Biochemist: The target is an MPN domain-containing protein from unclassified Alphaproteobacteria, possibly just one domain of it: MALPPVLAEQISALARAAHPAECCGLLEGVRAGDVIGVAALHPVRNRAGQPDRFDMDPRDQFAAQKAARANGRAIIGCYHSHPDGEARPSAHDLAGAGEADFLWLIAAGDALNAFVYRDGGFREVITGADWVTSSE

The starting design is a 70-residue minibinder: QKESKEEVKKAIKKSLGPYIMKVLGISDDEADELLDDMIEDFMDRKGVYDSKFLIPEIRKELKRLARLQR

Predicted starting complex, target first:
Amino acid sequence: MALPPVLAEQISALARAAHPAECCGLLEGVRAGDVIGVAALHPVRNRAGQPDRFDMDPRDQFAAQKAARANGRAIIGCYHSHPDGEARPSAHDLAGAGEADFLWLIAAGDALNAFVYRDGGFREVITGADWVTSSE
Amino acid sequence: QKESKEEVKKAIKKSLGPYIMKVLGISDDEADELLDDMIEDFMDRKGVYDSKFLIPEIRKELKRLARLQR
């Protein structure tokens, strides 16, 4: 998984600004074999009334899809924060996962971890290390 | 050309409006706004002004949007 450091910092900044609420958004990018390349973030309104979940505004979601297509890319994943939790998927996250190989970036505190949905569950992806070694 | 652009929009809103409000948990006004946007986009990308063709395509996309709301 390739995640430019400037985008990782932007997610962290968005999570801090939304605290104590969850921030959330969509990931625009490309897929090339086993490598997922994140090119842009699309912040979306979180409609959830509870701090332990997210509810991505469907109008913002659709706008992000159109914008990604206009750039010749696709929505390849999502991100959100767990203000008082861990940077790992929750049961609620699993209920919202259905697209194979969809990338999930989850922020908590100073941590930002990556997962892909595959074979009915989340598989952790190494972030940063793979970014430096783009040959794979 | 059997249906006008406006006739297609009305048919789709009648068919999918109640579905959207229930599935996405949004108001009637929000559903109308979202449907306008989706209908215009799908007409442009599909090159088709046919409500019977567009309704299933839009329903599929609405289900996709709903996954990130739960």
């Amino acid at each position: 998984m390739a995640l430019p450091p400037v985008l990782a910092e932007q997610i962290s900044a968005l999570a801090r600004a939304a605290h104590p609420a969850e921030c959330c958004g969509l990931l625009e990018g490309v897929r090339a074999g086993d490598v997922i390349g994140v090119a842009a973030l699309h912040p979306v309104r979180n409609r959830a009334g509870q701090p332990d979940r997210f509810d991505m505004d469907p109008r913002d979601q659709f706008a992000a899809q159109k914008a990604a297509r206009a750039n010749g890319r696709a929505i390849i994943g999502c991100y959100h924060s767990h203000p008082d939790g861990e940077a790992r998927p929750s049961a609620h996250d699993l209920a919202g996962a259905g697209e194979a190989d969809f990338l999930w970036l989850i922020a908590a505190g100073d941590a930002l971890n990556a997962f892909v949905y595959r074979d009915g569950g989340f598989r952790e992806v190494i972030t940063g290390a793979d970014w430096v070694t783009s040959s794979e | 050309q059997k249906e006008s652009k406006e006739e297609v929009k009305k048919a789709i809103k009648k068919s999918l409006g109640p579905y959207i409000m229930k599935v996405l948990g949004i108001s009637d006004d929000e559903a109308d706004e979202l449907l306008d946007d989706m209908i215009e986009d799908f007409m442009d990308r599909k090159g088709v002004y046919d409500s019977k063709f567009l309704i299933p395509e839009i329903r599929k996309e609405l289900k996709r949007l709903a996954r990130l709301q739960r």

Where do they meet?

Structural biologist: The binder's second helix lies along a target helix bearing Pro58, Arg59, Phe62, Lys66 and Arg69, with the end of its first helix near target Arg47. Its third helix and tail reach toward target Phe54, Met56, Trp104 and the stretch from His92 to Glu99. All structures and outcomes here are computed, and none is measured.

Biochemist: How does a candidate with p.Arg64Met and p.Arg70Ala fare?

Structural biologist: It ranks worse than the start. Methionine in the third helix cannot keep Arg64's salt bridge to target Glu99. At the tail's tip, alanine only grazes the target, and the backbone hydrogen bond to His92 goes. Either loss could be responsible.

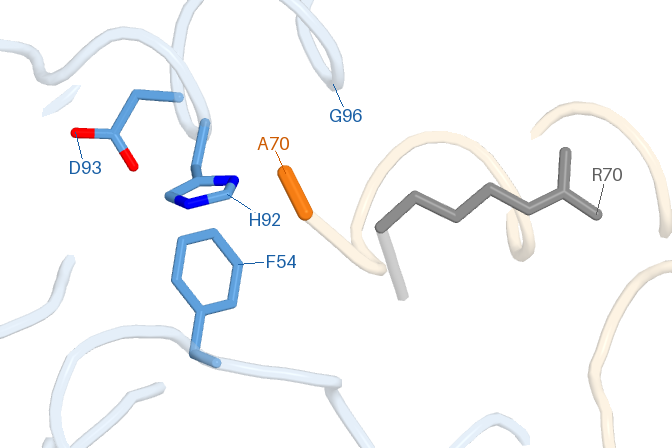
The p.Arg70Ala change near target Phe54, His92, Asp93 and Gly96, with the old side chain gray, the new one orange and target residues blue. In every panel, a dashed line is a polar contact in that particular model; only those that persist from model to model count as bonds in the text.

Biochemist: What about p.Arg67Leu, in the third helix?

Structural biologist: The ranking is essentially unchanged. Arg67 rests against target Gly98, whereas leucine just brushes Gly96, which binder Arg70 now also contacts. The charge seems dispensable here, and the start remains the current lead.

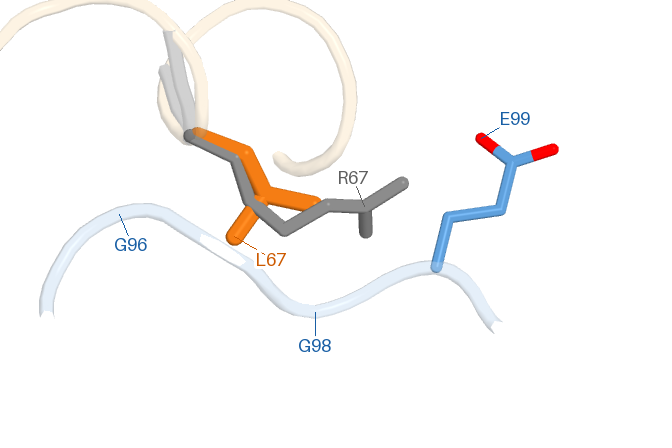
The p.Arg67Leu change beside target Gly96, Gly98 and Glu99.

Biochemist: And p.Leu24Phe together with p.Arg67Leu?

Structural biologist: That pair ranks better and becomes the current lead. Phe24, in the first helix, keeps the contact with target Pro58 but loses the backbone hydrogen bond to Arg47, which binder Ile26 and Glu30 now engage. Leu67 settles along target Ala97, Gly98 and Glu99. Aromatic rings often sit well against proline, and since Leu67 alone was neutral, I suspect Phe24, though the two may cooperate.

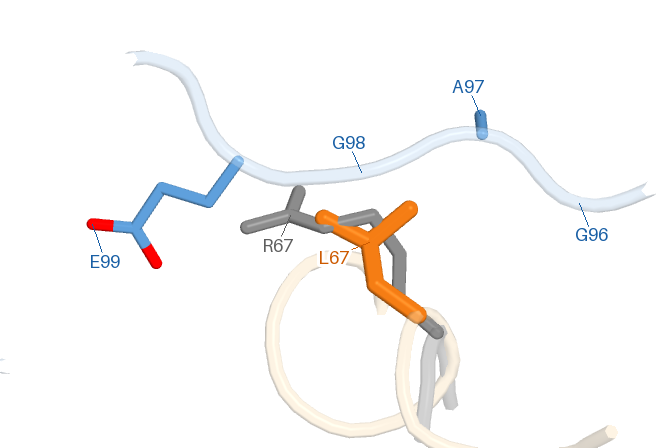
The p.Arg67Leu change with target Gly96, Ala97, Gly98 and Glu99.

Biochemist: Suppose that lead receives p.Phe42Leu and p.Leu67Lys.

Structural biologist: The combination is expected to hurt. In the second helix, leucine loses Phe42's contact with the ring of target Phe62. Lysine leaves the Ala97 to Glu99 loop, and binder Leu68 loses its hold on target Gln61 and Trp104 and its backbone bond to Met56. Position 67 tolerated arginine earlier, so positive charge alone is an unlikely explanation.

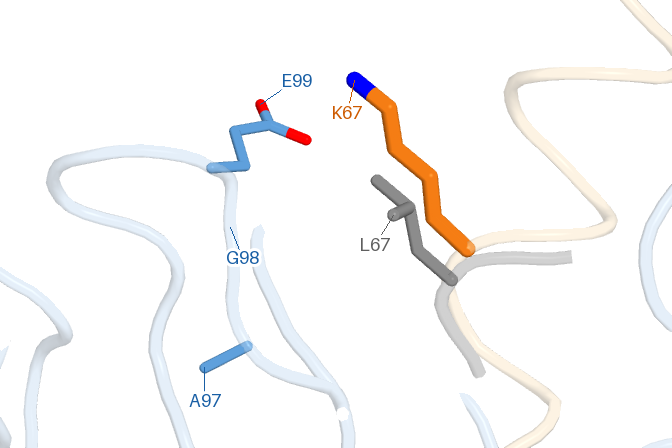
The p.Leu67Lys change near target Ala97, Gly98 and Glu99.

Biochemist: What happens with p.Ile26Lys and p.Glu30Arg?

Structural biologist: This candidate ranks far worse. Ile26, in the loop after the first helix, leans on target Arg47, but lysine finds no stable partner. Glu30 forms salt bridges with target Arg47 and Arg59, whereas arginine puts a positive charge near target Arg45 and Arg59. Repulsion from this basic patch is plausible, though I cannot divide the blame.

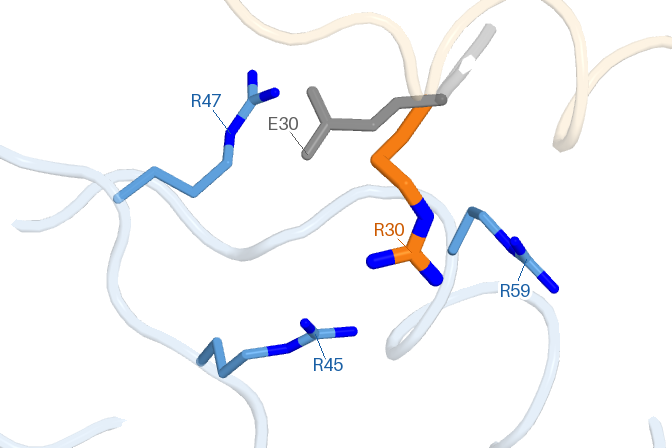
The p.Glu30Arg change among target Arg45, Arg47 and Arg59.

Biochemist: How about p.Ile26Phe?

Structural biologist: It is expected to help, and it is carried forward into the current lead. Isoleucine touches target Arg47, while phenylalanine extends to Pro58 and Arg59 as well, and binder Leu65 regains contact with Pro58. A hydrophobic side chain can cover proline and the carbon stems of arginines, and this shape may fit them better than isoleucine's.

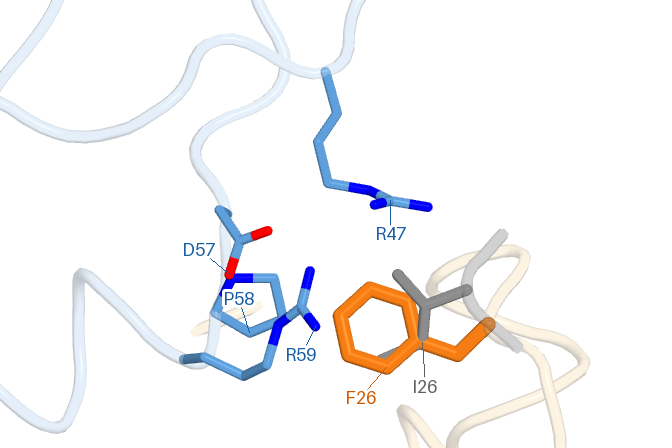
The p.Ile26Phe change with target Arg47, Asp57, Pro58 and Arg59.

Biochemist: What do p.Leu65Tyr and p.Leu68Phe do?

Structural biologist: Together they rank worse than the current lead. Tyr65, in the third helix, adds target Phe62 to its contacts with Pro58 and Gln61. In the tail, Leu68 nestles among target Met56, Gln61, Cys78, Phe102 and Trp104, and phenylalanine trades Trp104 for Phe54. Binder Glu33 and Asp37 also lose their salt bridges to target Arg59 and Lys66, so the extra bulk may disturb the wider fit.

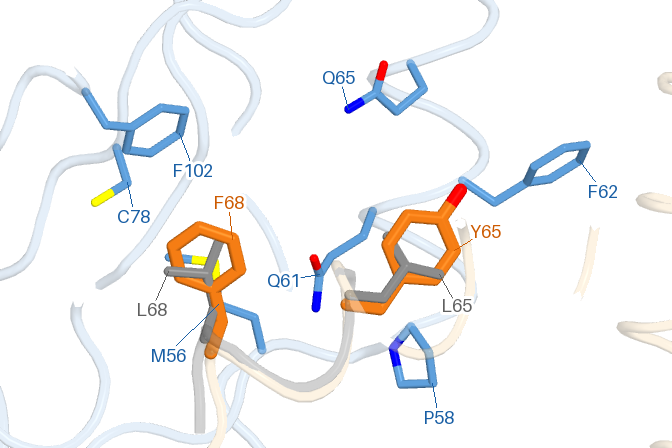
The p.Leu65Tyr and p.Leu68Phe changes with target Met56, Pro58, Gln61, Phe62, Gln65, Cys78 and Phe102.

Biochemist: And p.Glu61Lys, in the third helix?

Structural biologist: It ranks far worse. Glu61 lies against target Phe62 and hydrogen-bonds to Gln65, which lysine hardly reaches. The binder shifts, and its Phe26 and Glu33 let go of target Arg47 and Arg59, respectively. Glutamate can accept a hydrogen bond where lysine's amine cannot, which may help fix the binder's position.

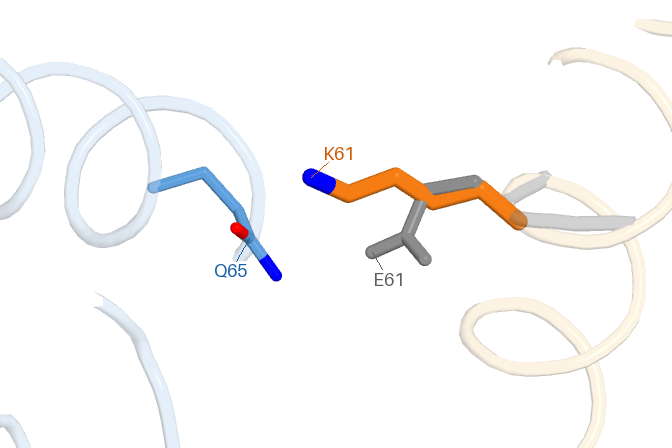
The p.Glu61Lys change near target Gln65, with the old binder laid onto the new pose.

Biochemist: Where does p.Leu34Asp, in the second helix, land?

Structural biologist: It too ranks far worse. Leu34 covers target Pro58 and Arg59. Aspartate instead meets Phe62 and forms a salt bridge with Lys66 as the binder moves, and binder Phe26 comes away from Arg47 and Pro58. The new salt bridge apparently cannot replace the hydrophobic packing.

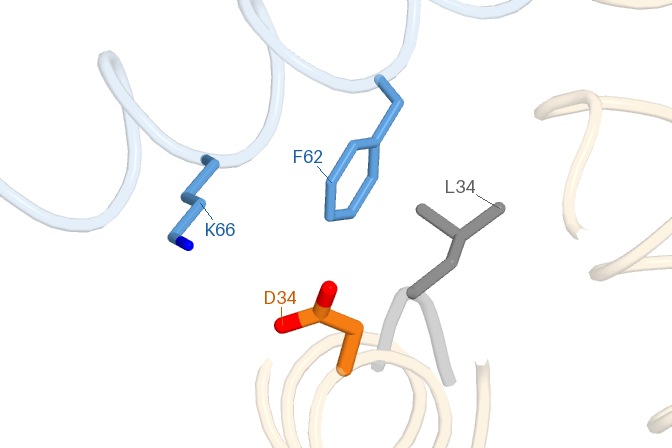
The p.Leu34Asp change by target Phe62 and Lys66, with the old binder overlaid on the new pose.

Biochemist: What comes of p.Phe26Leu?

Structural biologist: It ranks about level, so Phe26 stays. Leucine keeps target Arg47 but gives up Pro58 and Arg59, while binder Gly25 gains a backbone hydrogen bond to Arg47. That bond may compensate, or the ring's extra reach may matter little. Aromaticity is evidently optional here.

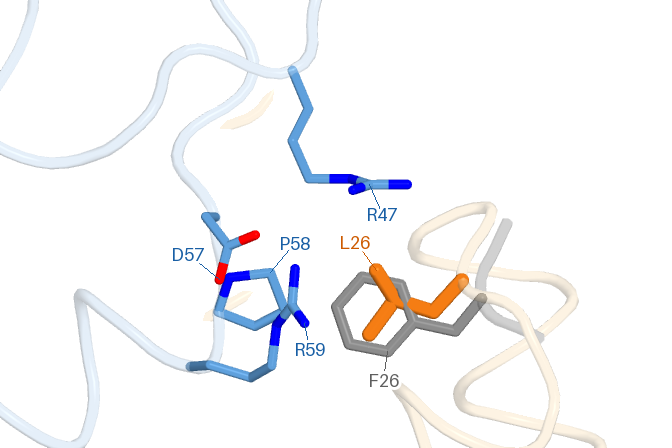
The p.Phe26Leu change with target Arg47, Asp57, Pro58 and Arg59.

Biochemist: How does p.Arg70Glu compare?

Structural biologist: It is expected to hurt badly. In the current lead, Arg70 lies against target Phe54, Asp93, Gly96 and Trp104 and hydrogen-bonds to the backbone of Asp93 and Ala97. Glutamate keeps backbone bonds to Phe54 and Asp93 but loses that packing and brings its negative charge near Asp93. Binder Leu67 also leaves its target loop. With the alanine candidate, this suggests a preference for a long, positive side chain.

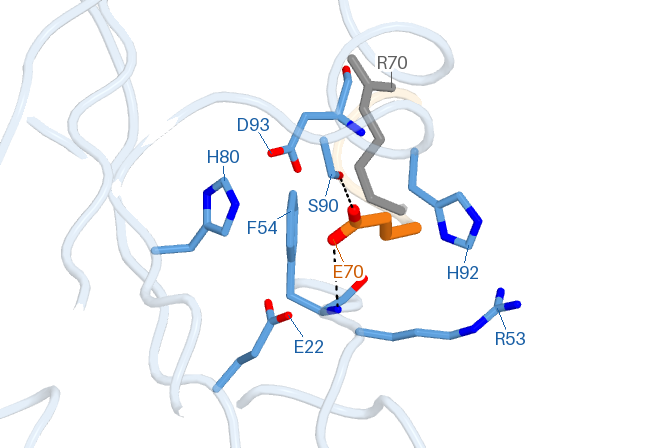
The p.Arg70Glu change near target Phe54, His92 and Asp93.

Biochemist: What about p.Arg64Asn?

Structural biologist: That ranks worse. Arg64 rests on target Glu99, while the shorter asparagine makes no lasting contact, and binder Leu67 again loses Ala97 through Glu99. Methionine hardly engaged Glu99 either, so length and positive charge may both count.

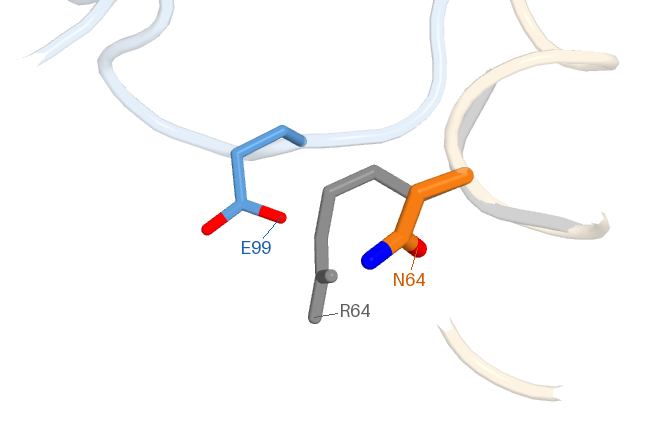
The p.Arg64Asn change near target Glu99.

Biochemist: And p.Phe24Val?

Structural biologist: Valine ranks far worse. It still touches target Pro58 and even restores the backbone hydrogen bond to Arg47, but binder Leu67 loses Ala97 and Glu99, and Leu68 loses Cys78. The local contacts don't explain the size of the drop. Valine may fill the space poorly, and its branching near the backbone is unfavorable in helices.

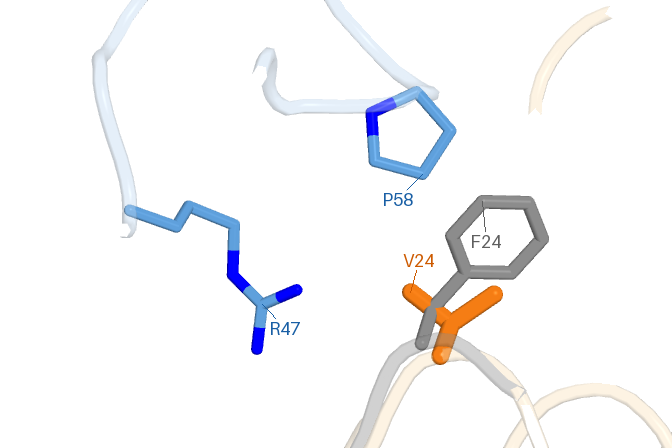
The p.Phe24Val change beside target Arg47 and Pro58.

Biochemist: How do p.Arg45His and p.Leu68Phe fare together?

Structural biologist: They are expected to hurt. Histidine, in the second helix, keeps contact with target Arg69 and removes the like-charge pairing. Phe68 keeps leucine's partners and adds target Phe54, yet binder Leu67 loses Ala97 and Gly98. Any benefit from easing the repulsion is hidden in this pair.

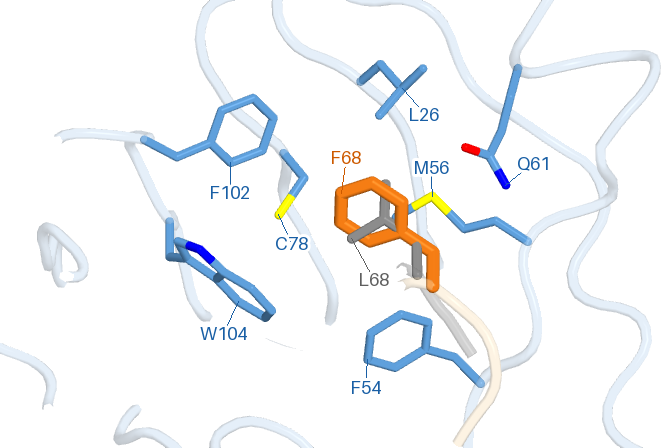
The p.Leu68Phe change among target Leu26, Phe54, Met56, Gln61, Cys78, Phe102 and Trp104.

Biochemist: What does p.Met38Leu do in the second helix?

Structural biologist: It ranks far worse. Both side chains touch target Phe62, but with leucine, binder Phe42 loses that ring and Glu33 loses its salt bridge to Arg59. Perhaps flexible, unbranched methionine lets its neighbors fit in a way leucine cannot.

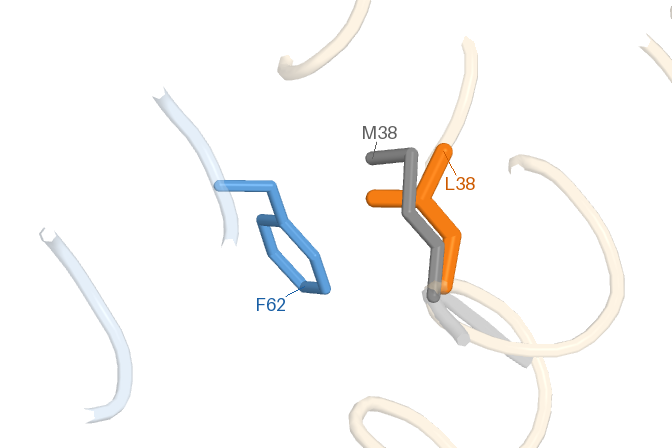
The p.Met38Leu change against target Phe62.

Biochemist: And p.Leu68Phe by itself?

Structural biologist: Alone, it ranks worse. The ring gains target Phe54 and loses Trp104, while binder Leu67 parts from Ala97 through Glu99. Every candidate carrying Phe68 falls behind, which suggests the pocket accepts the larger ring only at a cost to contacts elsewhere.

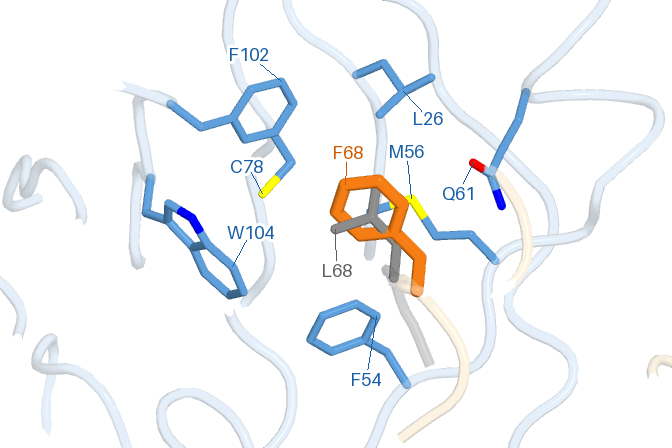
The p.Leu68Phe change alone, with target Leu26, Phe54, Met56, Gln61, Cys78, Phe102 and Trp104.

Biochemist: Which design comes out best overall?

Structural biologist: The one carrying p.Leu24Phe, p.Ile26Phe and p.Arg67Leu. It ranks far better than the start, and its interface is predicted with confidence: QKESKEEVKKAIKKSLGPYIMKVFGFSDDEADELLDDMIEDFMDRKGVYDSKFLIPEIRKELKRLALLQR

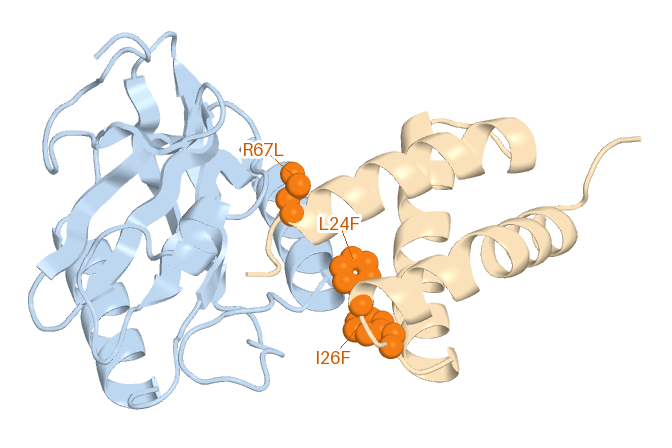
The final complex, with the target pale blue, the binder pale orange and side chains that differ from the start as orange spheres.

Biochemist: So what does this target want from a binder?

Structural biologist: The predictions favor hydrophobic cover for target Arg47, Pro58 and Arg59, supplied by binder Phe24, Leu34 and either phenylalanine or leucine at 26. Around target Phe62 they favor Met38, probably Phe42, and Glu61 reaching to Gln65. Binder Glu30, Glu33, Asp37 and Asp41 complement target Arg59, Lys66 and Arg69, though none is tested alone.

Toward the tail, they favor Arg64 by target Glu99, Leu68 in the pocket by Met56 and Trp104, and Arg70 by Asp93. Leu67 lies along the neighboring loop but shows no advantage alone.

They argue against lysine at binder position 61, added positive charge facing the target's arginines, and an acid at 34 or 70. Smaller side chains at 24 or 64, leucine at 38 and phenylalanine at 68 are also disfavored. A new local contact is not expected to help if the binder loses its fit elsewhere.